The binder covers a surface of its target made of a strand running through a row of leucines and valines, the helices on either side, and several nearby loops. The target is an AMP-binding enzyme C-terminal domain-containing protein from Bradyrhizobium. Every structure and binding outcome here is computed, and none is measured.

Target sequence: MTQRMNYRSVTPAAGREKDVIVRGGSAISPIEIERALLSHPLVRDAAVFGAPDPVLGQRVAAVVQLEGGSDEAAIDNILGATREQLADYKVPELLVVVDAVPRNPLGEIDRHALAQLIFGIPAHQRLQ

Starting binder sequence: PTIFTYTVFFRVEGRLHVMRFVFTVEDDDLSDEERHRLRLRGLRIAIRAAYRRDLRLLREAAQ

Computed backbone of the complex, before any changes:
Amino acid sequence: MTQRMNYRSVTPAAGREKDVIVRGGSAISPIEIERALLSHPLVRDAAVFGAPDPVLGQRVAAVVQLEGGSDEAAIDNILGATREQLADYKVPELLVVVDAVPRNPLGEIDRHALAQLIFGIPAHQRLQ
Amino acid sequence: PTIFTYTVFFRVEGRLHVMRFVFTVEDDDLSDEERHRLRLRGLRIAIRAAYRRDLRLLREAAQ
């Protein structure tokens, strides 16, 4: 019983490296960005992942659930606060406000599955 | 009916663009697994539509 209570703490370092976002050669931790987003009073939940990009390889994308309605002023406030905590290249460039962050029945976020939602967009639909 | 909402914010050449999506499923009696699957499907549609608009906006700006 007690050995299983430590199970979740055993995986954090190993699991986090496979989730790393690589943007223009820079390695970015999605957990670091999620913590910054979740520190904002308007953000109820957040999931960060690498979105495919033809120039950079990946760019930072976020899915957020807000405590209230979504408008441009609220989003600018959230992103502005994030820029105060993080280097500019770590700030989300794609942000989706959702009614709930997609979590499996176990409450887990699959960042690879999120990245796959964008994967396969034809190259002629991307910025040159 | 079950309603899924998505508001996509993305930046093109320094300008913030917003697209809003509402998907309605007639069934109110969705299992947790069905709800999760439909939530991901709606998210995929919303993000991919935003990517397609992004390319269209750049093409129109170049005209």

The design is a 63-residue minibinder. Its first strand pairs with the target's strand through backbone hydrogen bonds to target L95 and V97, while its helix lies across target P102, L117 and I118. Each variant edits the baseline, meaning the best binder so far.

## Variant 1: position 9

Would ordering F to Y at position 9 give me a better predicted binder than I have now?

Result: Yes, a better binder is predicted. Both rings sit on the first strand against target E72, I75 and V97. Tyrosine gives up packing against target D71 and L95 but adds a hydrogen bond to S70, and binder R11 gains a salt bridge with target D76. A ring with a polar group may suit this partly polar patch. The edit joins the baseline.

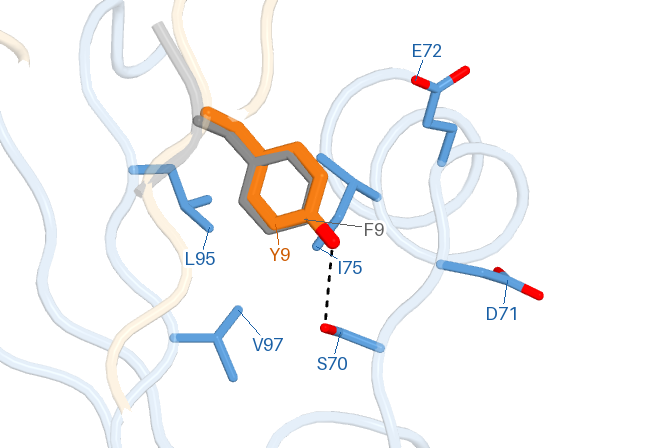
F to Y at position 9, with the old side chain gray, the new one orange, and target residues including S70, E72 and I75 blue. Here and below, any dashes link polar atoms that lie close in one sampled model; the discussion ignores those that don't recur across predictions.

## Variant 2: position 5

Is the variant with T to A at position 5 modelled as a weaker or stronger partner for the target?

Result: Weaker, the prediction suggests. On the first strand, the threonine's backbone forms a hydrogen bond to target D99, whereas alanine only grazes that area. Threonine's branched side chain favors an extended strand and may hold the backbone in place for this bond. The baseline keeps T5.

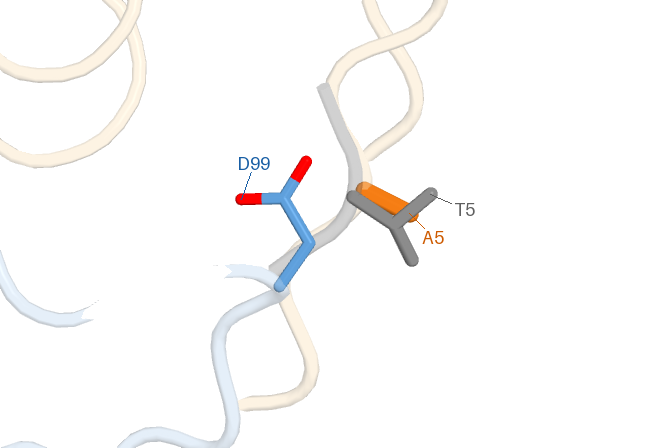
T to A at position 5, beside target D99.

## Variant 3: position 55

Going by the predictions, should L to I at position 55 be avoided?

Result: Not necessarily; it is computed to be about neutral. Late in the binder's helix, either side chain rests against target P54. The two are equal in size and similarly nonpolar, which probably makes them interchangeable here. The baseline retains L55.

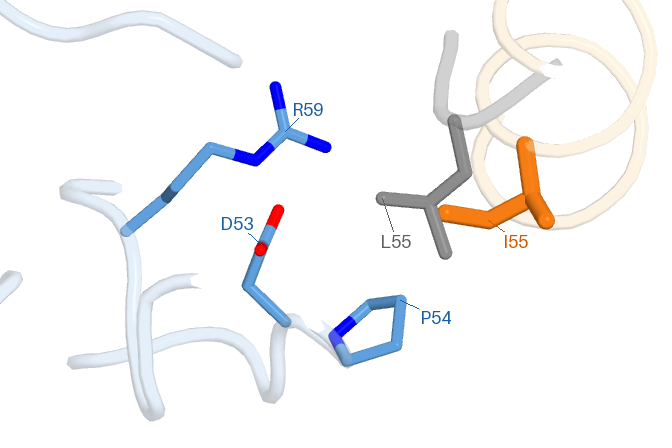
L to I at position 55, with target D53, P54 and R59.

## Variant 4: positions 5 and 9

Do T to R at position 5 and Y to F at position 9 together push the predicted affinity up or down?

Result: Down, in the prediction. Arginine preserves the backbone hydrogen bond to target D99, while phenylalanine loses the bond to target S70 and the packing against S70 and E72. Binder T7 picks up a bond to S70, but binder V8 loses contact with target L94. Undoing the first variant's edit probably contributes, though the arginine's effect is not isolated. Neither edit is kept.

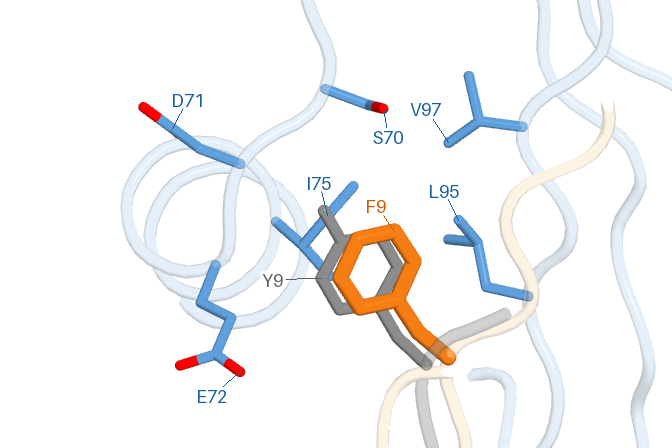
Y to F at position 9, with target residues including S70, E72, I75 and V97.

## Variant 5: position 44

Can I expect a better binder if I order R to Y at position 44?

Result: No, a far worse binder is predicted. From the binder's helix, arginine lies against target L117 and I118 and donates a hydrogen bond to the L117 backbone. Tyrosine keeps the packing but loses the bond, perhaps because its rigid ring cannot put a donor where the flexible arginine does. R44 stays.

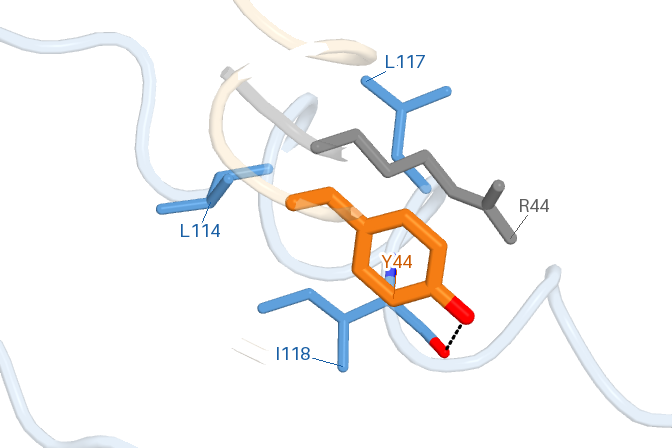
R to Y at position 44, with target L114, L117 and I118.

## Variant 6: position 9

Does Y to T at position 9 make a weaker or stronger predicted partner?

Result: Weaker, it appears from the model. Threonine maintains the strand pairing with target L95 and adds another bond to that backbone, but it packs only against target I75. The ring's contacts with target S70, E72 and V97 disappear, although binder T7 now bonds to S70. A small side chain seems to cover too little of this patch. The baseline keeps Y9.

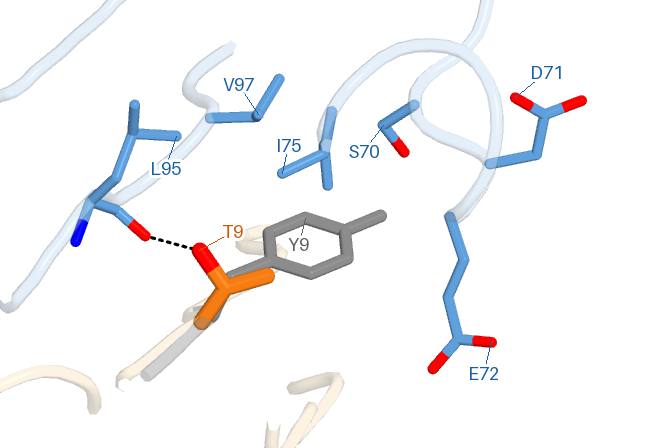
Y to T at position 9, with target residues including S70, I75 and L95.

## Variant 7: positions 6 and 51

Should the pairing of Y to R at position 6 and Y to K at position 51 be avoided?

Result: Yes, predicted binding drops sharply. In the baseline, strand residue Y6 covers target V96 and V98, while helix residue Y51 touches target P52 and F119 and bonds to the P52 backbone. The variant cannot be placed reliably on the target, so its contacts are unknown. Putting charges on two nonpolar patches is a plausible cause, but neither edit can be singled out. Both are discarded.

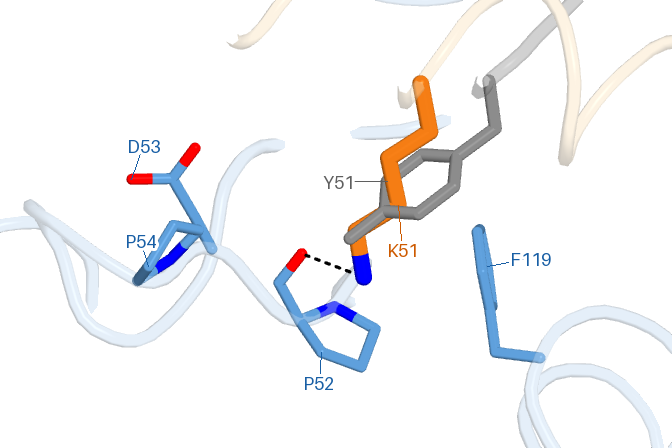
Y to K at position 51, with target P52, D53, P54 and F119.

## Variant 8: positions 4 and 11

Which way do F to Q at position 4 and R to A at position 11 move the computed affinity?

Result: Down, by a large predicted margin. Position 4, on the first strand, hardly reaches target D99 before or after. Alanine at 11 gains a backbone hydrogen bond with target E93 and removes a positive charge near target R83, but forfeits the salt bridge to target D76. That loss may matter, or F4 may support the binder's own fold; this variant cannot separate the two. The baseline is unchanged.

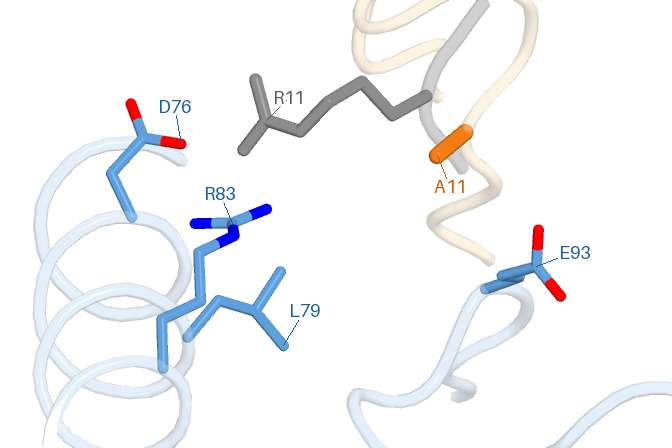
R to A at position 11, with target D76, L79, R83 and E93.

## Variant 9: positions 43 and 51

Would ordering L to V at position 43 with Y to F at position 51 improve my predicted binder?

Result: No, the modelled binder is far worse. In the helix, L43 reaches target V63, V96, P102 and I118, while the shorter valine meets only P102 and L114. Phenylalanine at 51 lacks the hydroxyl for bonding to the target P52 backbone, and it trades contact with target P52 and F119 for P54. Either loss could be costly, and neither edit is carried forward.

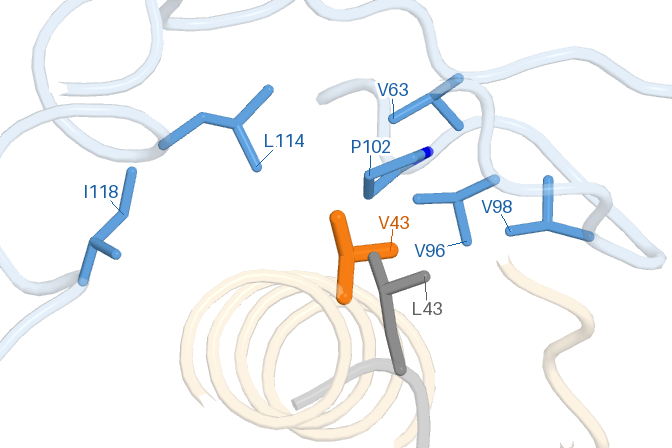
L to V at position 43, with target residues including V63, V96, P102 and I118.

## Variant 10: position 47

Is the variant with I to V at position 47 expected to be a weaker or stronger partner?

Result: Stronger, according to the prediction. Both helix side chains nestle against target V96, I118 and F119, so the contacts do not explain the gain. Valine is one carbon smaller and may simply fit this nonpolar spot more easily. V47 enters the baseline alongside Y9.

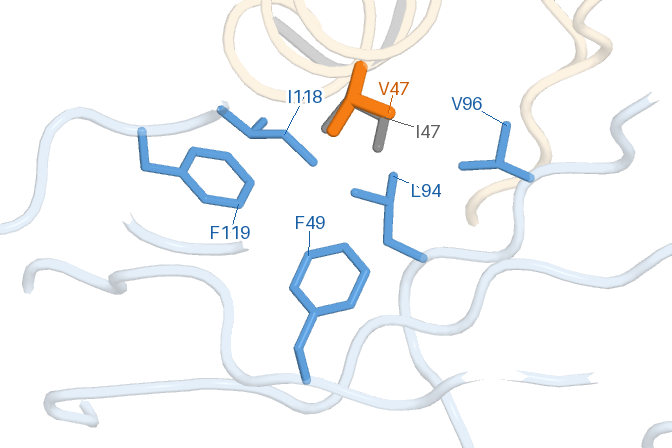
I to V at position 47, with target residues including V96, I118 and F119.

## Variant 11: position 40

Is L to P at position 40 an edit to avoid?

Result: Yes, modelled binding falls steeply. Leucine lies against target P102 and L117, whereas the proline variant yields no trustworthy arrangement of the complex. Proline lacks the backbone hydrogen that a helix needs for its internal bonds, so it probably distorts the binder's helix as well as removing leucine's packing. L40 remains.

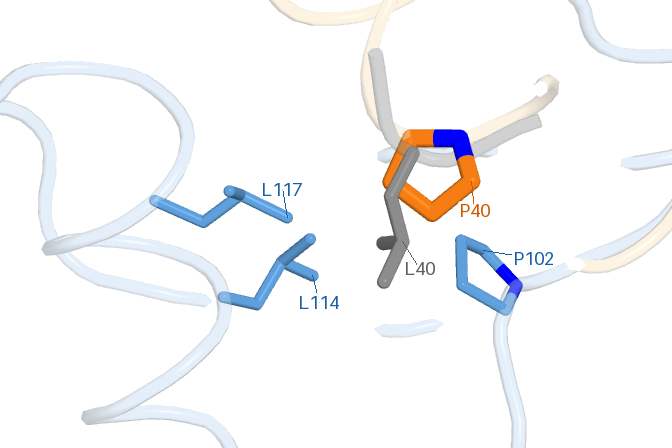
L to P at position 40, with target P102, L114 and L117.

## Variant 12: position 44

With V47 now in the baseline, does R to Y at position 44 push the predicted affinity up or down?

Result: Down, and the computed drop is again large. Tyrosine touches target L114 and L117 but loses arginine's contact with I118 and its bond to the L117 backbone. Binder L43 also parts from target I118, and binder V47 from target V96 and F119. The hydrogen bond is missing in both tyrosine variants, which suggests that it matters. The baseline keeps R44.

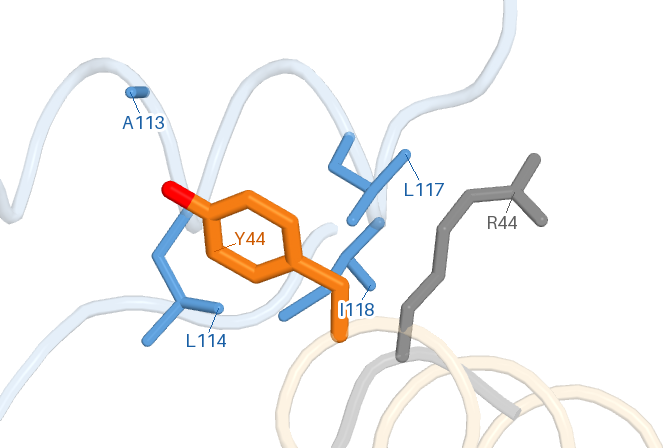
R to Y at position 44, with target A113, L114, L117 and I118.

## Variant 13: position 40

Would L to V at position 40 give me a better predicted binder than the baseline?

Result: No, a worse one is predicted. Leucine spans target P102 and L117, but valine only brushes P102. Binder R11 gains a backbone bond with target E93, apparently without making up the difference. Valine is shorter and less suited to a helix, so nonpolar character alone seems insufficient here. The edit is dropped.

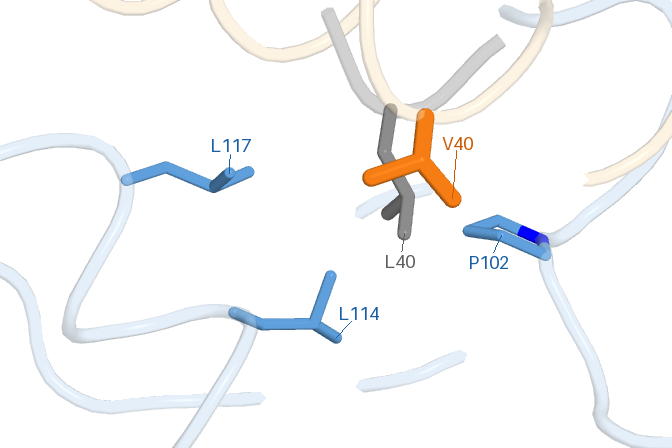
L to V at position 40, with target P102, L114 and L117.

## Variant 14: position 55

Does L to H at position 55 leave the binder a weaker or stronger modelled partner?

Result: Weaker, by this prediction. Histidine still meets target P54, and target V96 exchanges its contact with binder V47 for one with binder L43. These contacts offer no clear explanation. Since isoleucine is tolerated here, the proline surface may prefer a nonpolar neighbor to a polar ring. L55 stays.

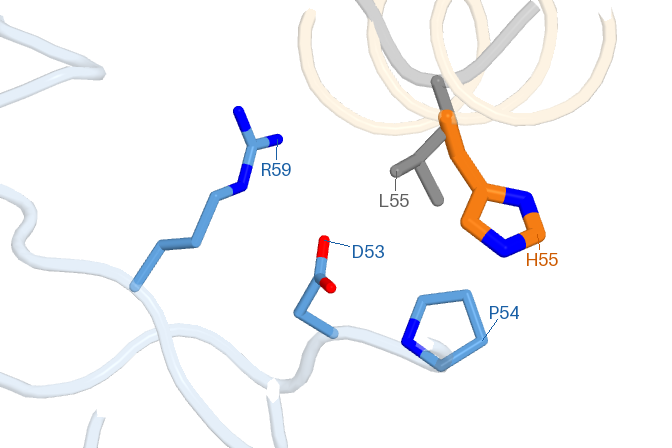
L to H at position 55, with target D53, P54 and R59.

## Variant 15: position 39

Should I steer clear of R to W at position 39?

Result: Yes, predicted binding drops a long way. Arginine in the helix touches target A100, and tryptophan spreads over V98 and P102 as well. However, binder T5 loses its bond to target D99, binder Y6 leaves target V98, and binder L43 leaves target V63. The bulky ring seems to gain its contacts by displacing its neighbors. R39 is retained.

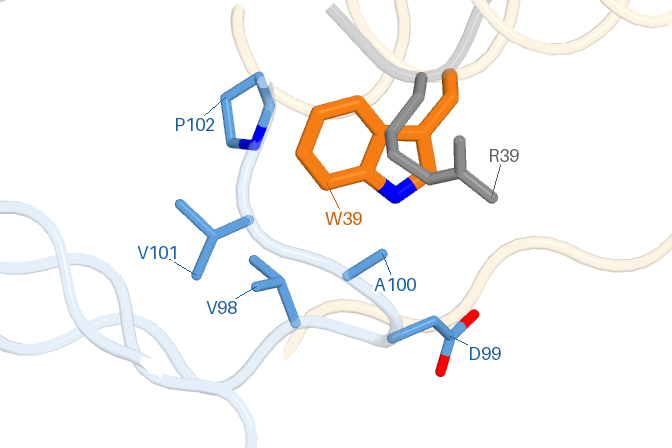
R to W at position 39, with target residues including V98, D99, A100 and P102.

## Variant 16: positions 9 and 58

Do Y to W at position 9 and L to Q at position 58 send the expected affinity up or down?

Result: Up, as computed. Tryptophan gives up the bond to target S70 and the contact with V97, but lies against target D71, E72 and I75 while keeping the strand pairing with L95. Binder L16, on the second strand, also gains contact with target I75. Helix position 58 scarcely reaches target R59 with either side chain. The contact changes center on the larger ring, but neither edit is tested alone, so the gain belongs to the pair. Both are kept.

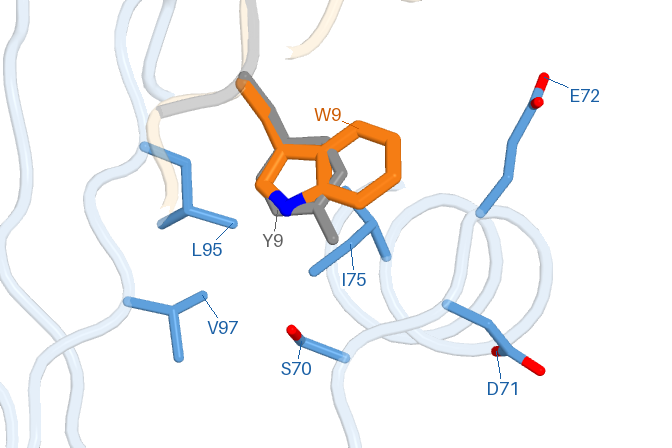
Y to W at position 9, with target residues including S70, D71, E72 and I75.

## What the predictions favor

The best design overall is variant 16, which is predicted to bind far better than the start. It differs from the start by F to W at position 9, I to V at position 47 and L to Q at position 58.

Final binder sequence: PTIFTYTVWFRVEGRLHVMRFVFTVEDDDLSDEERHRLRLRGLRIAVRAAYRRDLRLQREAAQ

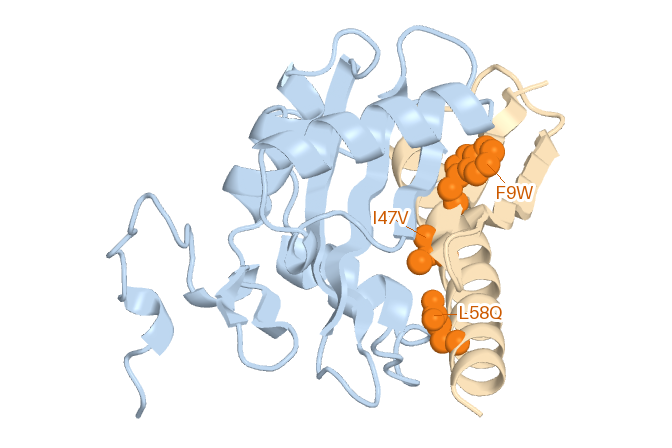
The whole final complex, with the target pale blue, the binder pale orange, and the side chains that differ from the start as orange spheres.

The predictions favor a binder strand that pairs with target L95 and V97 through positions 7 and 9. Position 9 does best with a large aromatic side chain bearing a polar group: tyrosine, or tryptophan as tested together with Q58. Threonine is preferred to alanine at 5, beside target D99. The best design also keeps Y6 against target V98 and R11 bridged to target D76, though neither is tested alone.

Along the binder's helix, they favor nonpolar side chains of well-matched size: leucine at 40 and probably 43 around target P102, valine at 47 against target V96, I118 and F119, and leucine or isoleucine at 55 beside target P54. R44 and probably Y51 appear to anchor the helix by combining packing with hydrogen bonds to the target's backbone. The edits to avoid are a small side chain at 9, tryptophan at 39, proline or valine at 40, tyrosine at 44, histidine at 55, and positive charges at 6 and 51 together.